Designing a minibinder for a Clostridium thioredoxin family protein

Target, a thioredoxin family protein from Clostridium: MEELKGLSYDEYLKKATKEHLDMIKEQEELSVISGEGISEARRVSEDIVLRVYSETRCKDAATALPILLEMSKINPKIKLEFFSLEENKEKITNLIGKAKIPTILRVDKKGNVLGNYIEFPESVNKKINDSNKEKLVKEFRSGIYSKIIENEFLDLIKKEAY

Starting binder: MNFTEGYTEEEVTARLADVFDEFVGENPDENYTDEDKADFIRQALADLIRLEELGAYPPGKPMPEKHLRLILLNFIAMYRMAQ

This is the structural model for those sequences.
């Protein structure tokens, strides 16, 4: 089945429980976006599409997404489409080899994947092992990796479409 | 210098030193030296100055201490990942 157009963020949130919404608000208050993030988001001159595969229960998604949402609010050319990761698990696994929450894909007009963000920032993913995972995830959820997340989103929105 | 509205360079430097020391205490297996601390502080101050030149931290009321601390912790997290 071909993928349908995704939900808006407001539509995505309609699936959330009160507990999910309280957690999302809490994580939102722990995130920061820099003036560099704001300035670079404003510079995006062509429509771009980011497909966000996520679940409202996921704290890791709630930690990362506020930064991307702020970029999209600043510049409507940065378009976000929301999907259930669980409903698309096989498709995402076939496409990028794993199905993690969140998975964010930048796509071109033909649907080709130009770049991705999967679960945590790449630098964090490279450091995670069995002995430190709990500690690094706790650090991630505390908001101290916000600038690292921002930098990866800036790389994602600045990729050339060839 | 009065960057991050309401804080002097000395005040920010002292807080960067505190954040570094707290981070080292929470990460004893990561071997950081006094030279690493000095290097971190120099890089973080340079980044704060550059970001203010780009308008990254808008002028206004003084930033709450909690928010400043979070920003400085972001700098130490970036420093760790660059190692």
């Amino acid at each position: 089945m071909e993928e349908l157009k995704g939900l808006s963020y407001d539509e995505y949130l309609k699936k959330a429980t009160k507990e999910h919404l309280d957690m999302i608000k809490e994580q939102e208050e722990l995130s920061v976006i820099s003036g560099e993030g704001i300035s670079e988001a404003r510079r995006v001159s062509e429509d771009i599409v980011l497909r966000v595969y996520s679940e409202t229960r996921c704290k890791d998604a709630a930690t990362a997404l506020p930064i991307l949402l702020e970029m999209s609010k600043i510049n409507p050319k940065i378009k976000l489409e929301f999907f259930s990761l669980e409903e698309n698990k096989e498709k995402i696994t076939n496409l990028i080899g794993k199905a993690k929450i969140p998975t964010i894909l930048r796509v071109d007009k033909k649907g080709n994947v130009l770049g991705n963000y999967i679960e945590f920032p790449e630098s964090v993913n490279k450091k995670i092992n069995d002995s430190n995972k709990e500690k690094l995830v706790k650090e991630f959820r505390s908001g101290i990796y916000s600038k690292i997340i921002e930098n990866e989103f800036l790389d994602l929105i600045k990729k050339e479409a060839y | 210098m009065n960057f991050t509205e309401g804080y002097t360079e000395e005040e920010v430097t002292a807080r960067l030193a505190d954040v570094f020391d707290e981070f080292v205490g929470e990460n004893p297996d990561e071997n950081y030296t006094d030279e690493d601390k000095a290097d971190f502080i120099r890089q973080a101050l340079a980044d704060l100055i550059r970001l203010e030149e780009l308008g990254a931290y808008p002028p206004g009321k003084p930033m709450p201490e909690k928010h400043l601390r979070l920003i400085l912790l972001n700098f130490i997290a970036m420093y760790r990942m660059a190692q």

All structures and binding outcomes here are computed predictions, not measurements.

1. R50H, L70M and N74V alter the binder's Arg50, which grazes target Glu36; Leu70, which rests on target Leu30, Val32, Gly143 and Ile144; and Asn74, which hydrogen-bonds to the target backbone at Gly143, Ile144, Ser146 and Lys147. Does this candidate bind less well than its parent sequence, the starting binder? Result: Yes, predicted binding is weaker, with no reliable placement on the target. Valine's side chain cannot hydrogen-bond, which may contribute, but no replacement is tested alone.

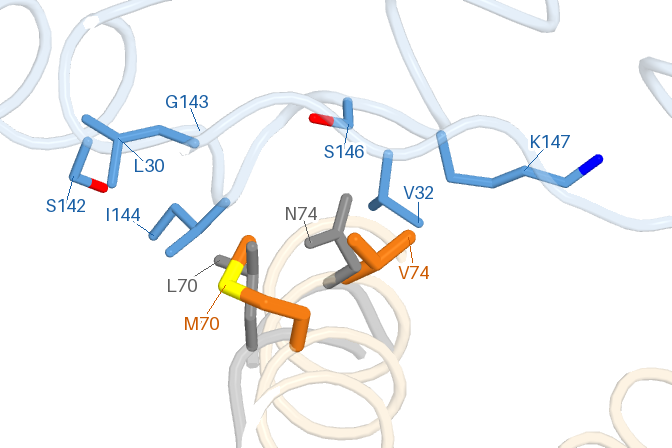
N74V and L70M near target Leu30, Val32, Gly143, Ile144, Ser146 and Lys147, with old side chains gray, new ones orange and target residues blue. In every panel, a dashed line is a polar contact in that particular model; the text counts only contacts that most of the models share.

2. Y79F and M81I change binder helix 3, where Tyr79 has no lasting target contact and Met81 touches target Ser123, Val124, Lys127, Tyr145 and Ile148. Is affinity gained or lost? Result: Predicted affinity rises greatly, and this becomes the parent sequence. Ile81 keeps target Ser123, Tyr145 and Ile148, while Phe79 stays uninvolved. Binder Asp47 and Arg50 now reach the target around Gly35, though Arg80 loses its hydrogen bond to target Tyr145. The stiffer isoleucine may fit this largely hydrophobic patch better, but Y79F could share the credit.

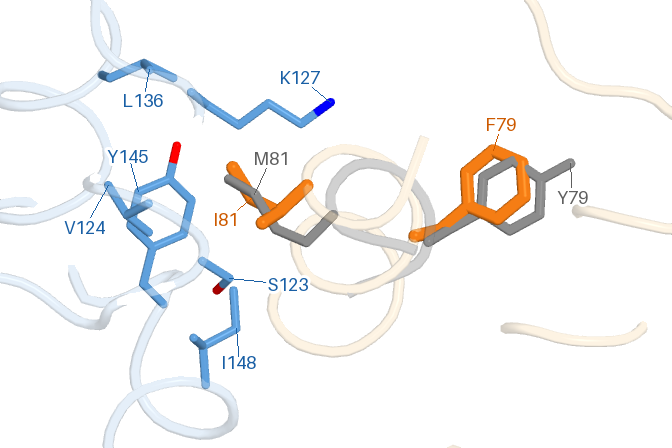
M81I and Y79F, with target Ser123, Val124, Lys127, Tyr145 and Ile148.

3. Binder Val19 is off the interface, Asp47 meets target Ser34 and the Gly35 backbone, and Arg80 forms a salt bridge with target Glu139. Weaker or stronger: the candidate with V19R, D47N and R80A? Result: Much weaker in the prediction, with no dependable binding pose. Losing the salt bridge is a plausible cause, though arginine at 19 might also disturb the binder's fold.

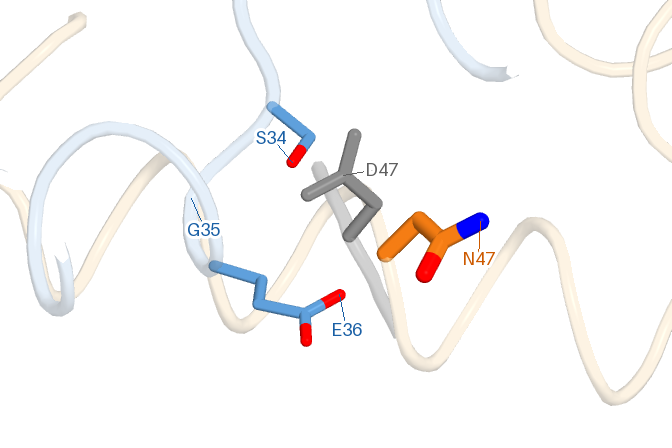
D47N laid onto the parent's pose, beside target Ser34, Gly35 and Glu36.

4. D47E, L70M and L73Q replace binder Asp47, at target Ser34 and Gly35; Leu70, between the target's Leu30–Val32 and Gly143–Ile144 stretches; and Leu73, on target Ile144. Does binding suffer? Result: Yes, it is predicted to be far weaker. Glu47 and Gln73 keep their partners, but Met70 holds only target Leu30 and Val32, and binder Asn74 slips off target Gly143 and Ile144. Leucine's shape may be needed to span both stretches.

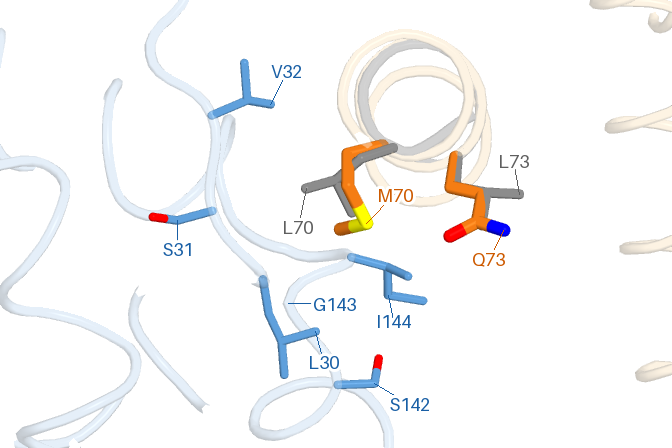
L70M and L73Q, with target Leu30, Ser31, Val32, Gly143 and Ile144.

5. Does affinity rise or fall with L70R and M78E, which replace that bridging leucine and the binder's Met78, lying against target Lys147 and Ile148? Result: Computed affinity falls sharply. Arg70 hydrogen-bonds to target Ser146 and the Leu30 backbone but leaves Ile144, and Glu78 makes no lasting contact despite the target lysine. Both sites seem to prefer hydrophobic packing to charge.

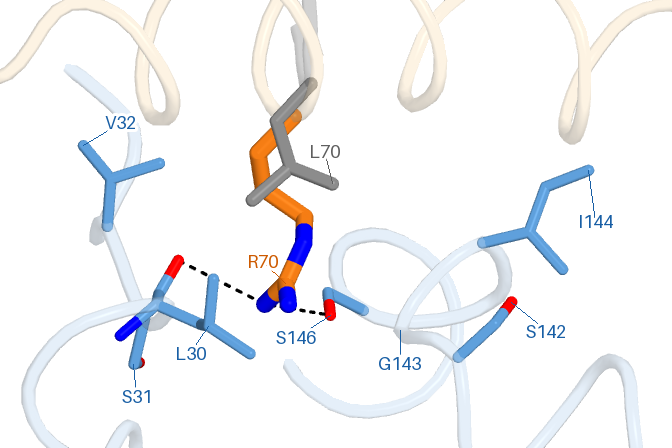
L70R, with target Leu30, Val32, Gly143, Ile144 and Ser146.

6. Binder Glu30, in a loop, only brushes target Lys135, while Leu70 still spans the two target stretches. Weaker or stronger with E30F and L70V? Result: Weaker, as modeled. Phe30 finds no partner, and Val70 touches only target Val32. Valine is probably too short; like methionine and arginine here, it fails to hold target Ile144.

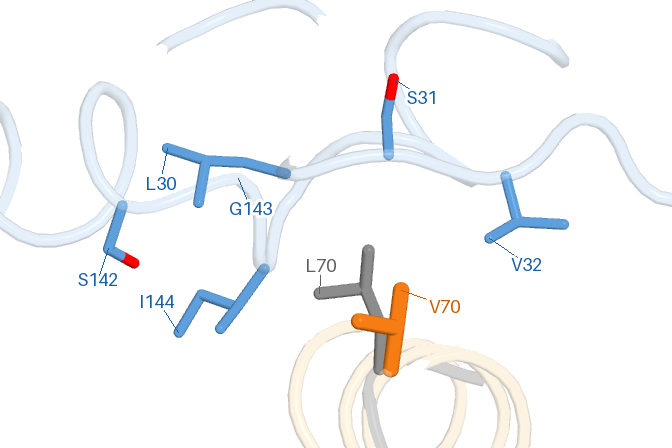
L70V, with target Leu30, Val32, Gly143 and Ile144.

7. L16F, D47N and H67K change binder Leu16 and His67, neither in lasting contact with the target, and Asp47, at target Ser34 and Gly35. Does this candidate bind less well? Result: No, it is predicted to bind better and becomes the parent sequence. Lys67 lies against target Glu29 and Val32 and hydrogen-bonds to the Ser31 backbone. Asn47 keeps the aspartate's contacts, Phe16 makes none, and Asn74 loses hydrogen bonds to the target backbone. Lysine's reach and positive charge beside an acidic residue are the likeliest explanation, though H67K is not isolated.

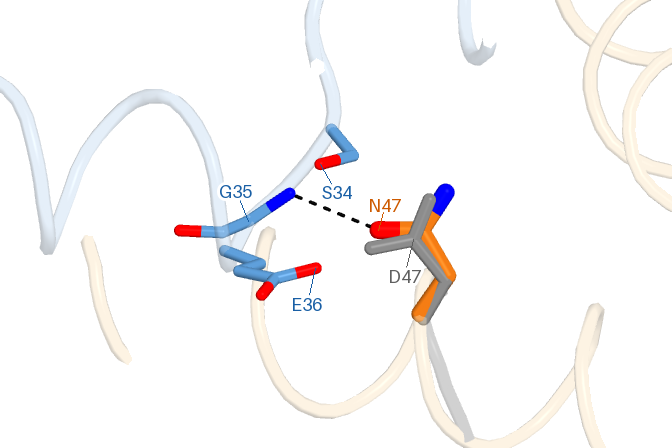
D47N, with target Ser34, Gly35 and Glu36.

8. Do L48I, E52D and K61N, all at binder positions without lasting target contact, add or cost affinity? Result: Neither; predicted affinity is about the same, and the parent sequence stays. The new residues remain off the interface. Binder Asn74 gains hydrogen bonds to the target backbone, with no evident benefit.

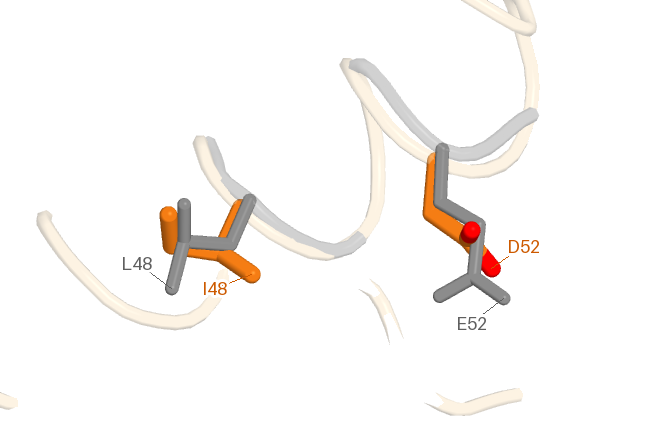
L48I and E52D, with no target residue near enough to draw.

9. Binder Thr13, Glu52 and Ile76, one in each helix, have no persistent hold on the target. Weaker or stronger with T13I, E52D and I76V? Result: Neither, to any clear degree, in the prediction. The replacements also stay clear of the target, which probably explains the tolerance.

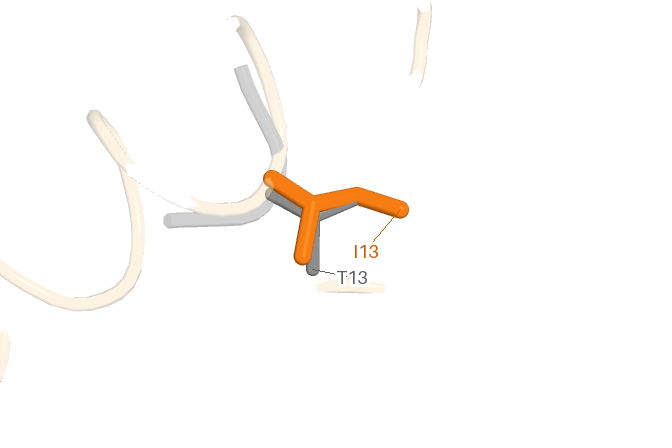
T13I, with no target residue close enough to show.

10. L54Q and K67L replace binder Leu54, resting on target Gly35 and Ile38, and Lys67, at target Glu29, Ser31 and Val32. Is binding poorer than the parent's? Result: Yes, predicted binding is weaker. Gln54 keeps its packing and adds hydrogen bonds to target Gly35 and Ser39, but Leu67 retains only target Val32. The loss of lysine's polar contacts may outweigh those additions.

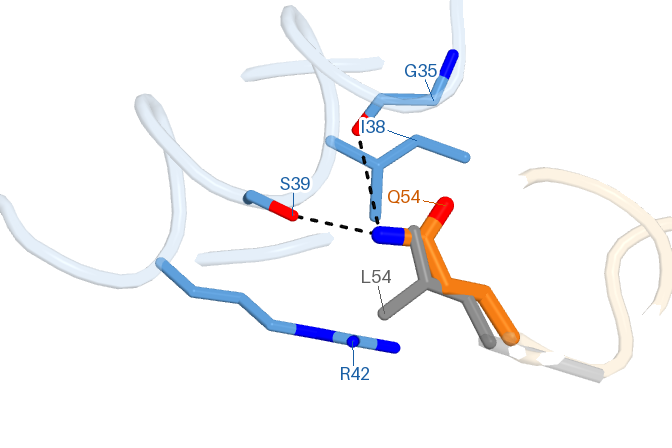
L54Q, with target Gly35, Ile38, Ser39 and Arg42.

11. Binder Arg50 touches target Gly35 and hydrogen-bonds to Ser39, while the binder's loop residue Met63 has no regular partner. Do R50E and M63I gain or lose affinity? Result: Neither; computed affinity holds roughly steady. Glu50 keeps the same contacts and Ile63 adds none. A serine hydroxyl can donate or accept a hydrogen bond, which may let either charge serve.

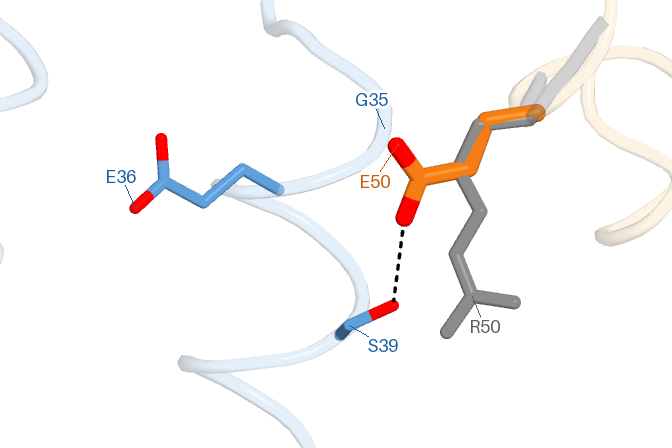
R50E, with target Gly35, Glu36 and Ser39.

12. Weaker or stronger when R50E, at target Gly35 and Ser39, comes with A82S, at a noncontacting alanine near the binder's end? Result: Neither; modeled binding is similar. Ser82 stays off the target, and Glu50 touches target Gly35 without bonding to Ser39, suggesting that this bond is dispensable.

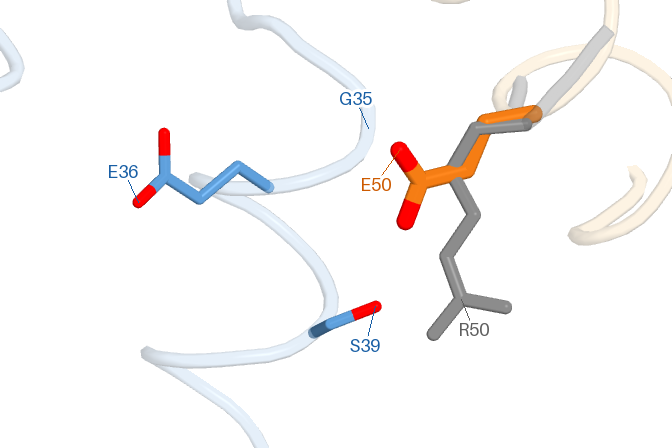
R50E beside target Gly35, Glu36 and Ser39.

13. N2K changes binder Asn2, outside the interface, and R50E again replaces the arginine at target Gly35 and Ser39. Does this candidate bind less well? Result: No, about as well in the prediction. Lys2 makes no lasting contact and Glu50 keeps the arginine's partners, so the interface appears little altered.

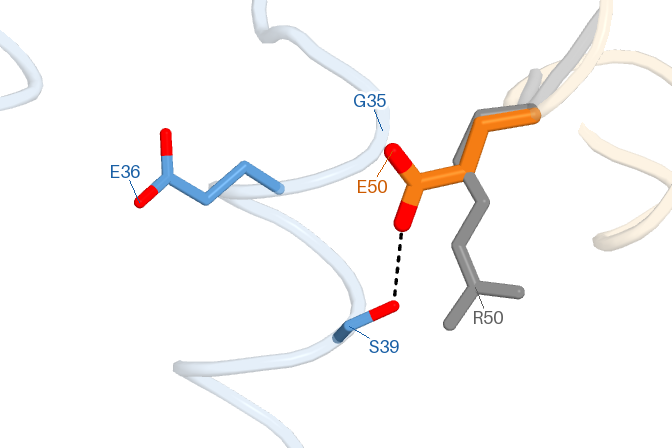
R50E near target Gly35, Glu36 and Ser39.

14. In binder helix 3, Lys66 skims target Glu29 and Leu30, Ile71 touches target Val32, and Leu73 touches target Ile144. Is affinity gained or lost with K66R, I71L and L73K? Result: Neither; predicted affinity hardly moves. Arg66 packs more closely and forms a salt bridge with target Glu29, while Leu71 and Lys73 keep their partners. Lysine's carbon chain may stand in for leucine, and an exposed salt bridge may add little.

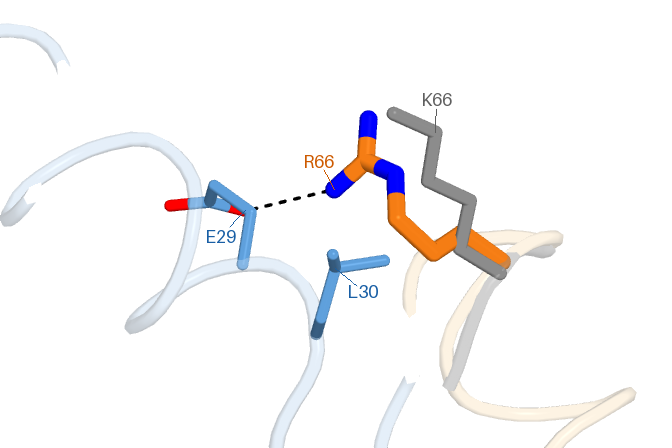
K66R, with target Glu29 and Leu30.

15. Binder Lys67 engages target Glu29, Ser31 and Val32, and Met78 covers target Lys147 and Ile148. Weaker or stronger with K67A and M78D? Result: Far weaker, by prediction. Ala67 scarcely reaches target Val32, and Asp78 only grazes target Ile148 and Asn151. Both side chains seem too short, and aspartate, like glutamate earlier, looks ill suited to a hydrophobic contact.

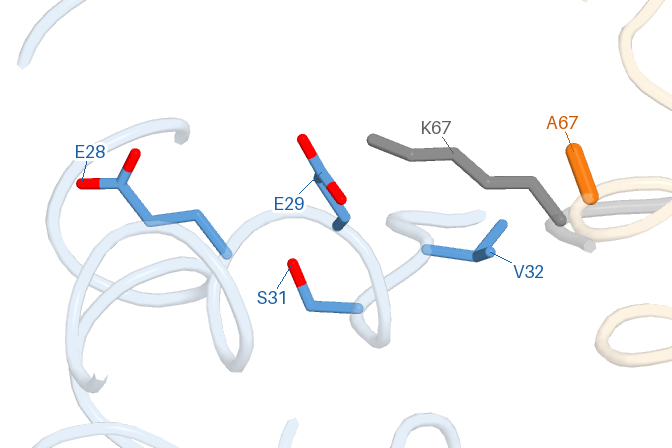
K67A, with target Glu28, Glu29, Ser31 and Val32.

16. K37R changes noncontacting Lys37 in binder helix 2, alongside R50E at target Gly35 and Ser39. Does binding weaken? Result: No, it is predicted to be much the same. Arg37 stays off the target and Glu50 preserves the contacts, again suggesting indifference to the sign of the charge at 50.

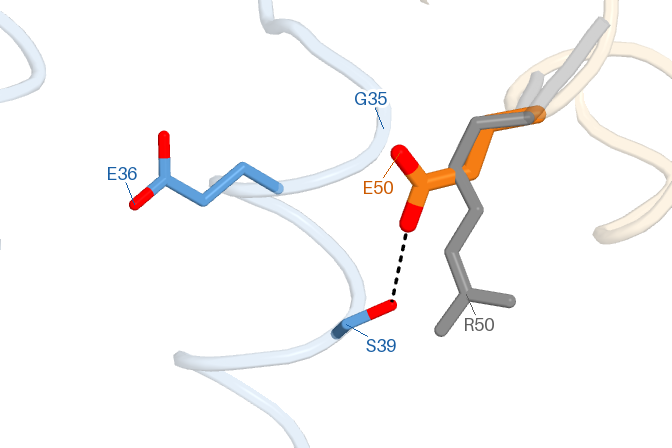
R50E, shown with target Gly35, Glu36 and Ser39.

17. L54A, K67L and I81V replace binder Leu54, on target Gly35 and Ile38; Lys67, at target Glu29, Ser31 and Val32; and Ile81, on target Ser123, Tyr145 and Ile148. Does affinity rise or fall? Result: Predicted affinity falls. Ala54 loses target Gly35, Leu67 keeps only Val32, and Val81 loses Tyr145. New hydrogen bonds from the binder backbone to target Arg42 and Lys127 apparently do not compensate, and any of the replacements could be responsible.

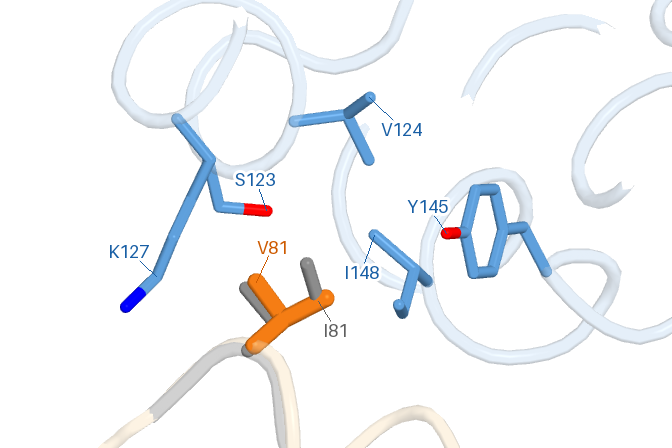
I81V, with target Ser123, Lys127, Tyr145 and Ile148.

Candidate 7 is the best overall. It carries L16F, D47N, H67K, Y79F and M81I, has a confidently modeled interface, and is predicted to bind far better than the starting binder.

Final binder: MNFTEGYTEEEVTARFADVFDEFVGENPDENYTDEDKADFIRQALANLIRLEELGAYPPGKPMPEKKLRLILLNFIAMFRIAQ

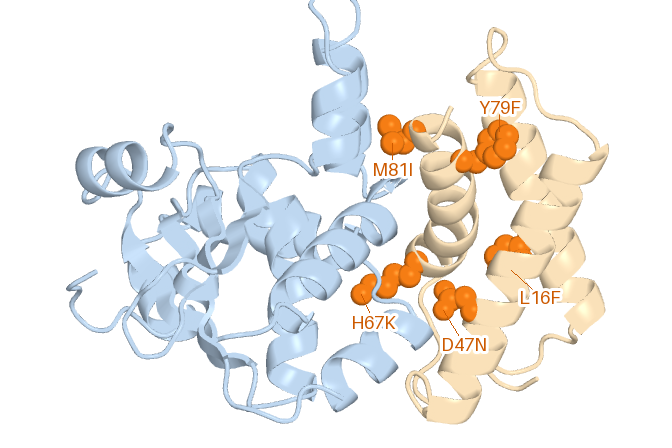
The final complex, with the target pale blue, the binder pale orange and side chains that differ from the start as orange spheres.

What does this target want? Replacements were always combined, so individual preferences are inferred. The predictions favor hydrophobic packing along binder helix 3: leucine at 70 spanning target Leu30, Val32 and Ile144, methionine at 78 on target Lys147 and Ile148, and isoleucine at 81 on target Tyr145 and Ile148. They also favor lysine at 67 beside target Glu29 and Ser31, and keeping Asn74 by target Lys147 and Arg80 paired with target Glu139. Binder helix 2 adds support around target Ser34, Gly35 and Ile38 through Asn47, Leu51 and Leu54. Position 50 accepts either charge, 71 takes isoleucine or leucine, and 73 takes leucine or lysine.

The predictions argue against methionine, valine or arginine at 70, acidic residues at 78, and leucine or alanine at 67. Extra hydrogen bonds do not appear to make up for lost packing.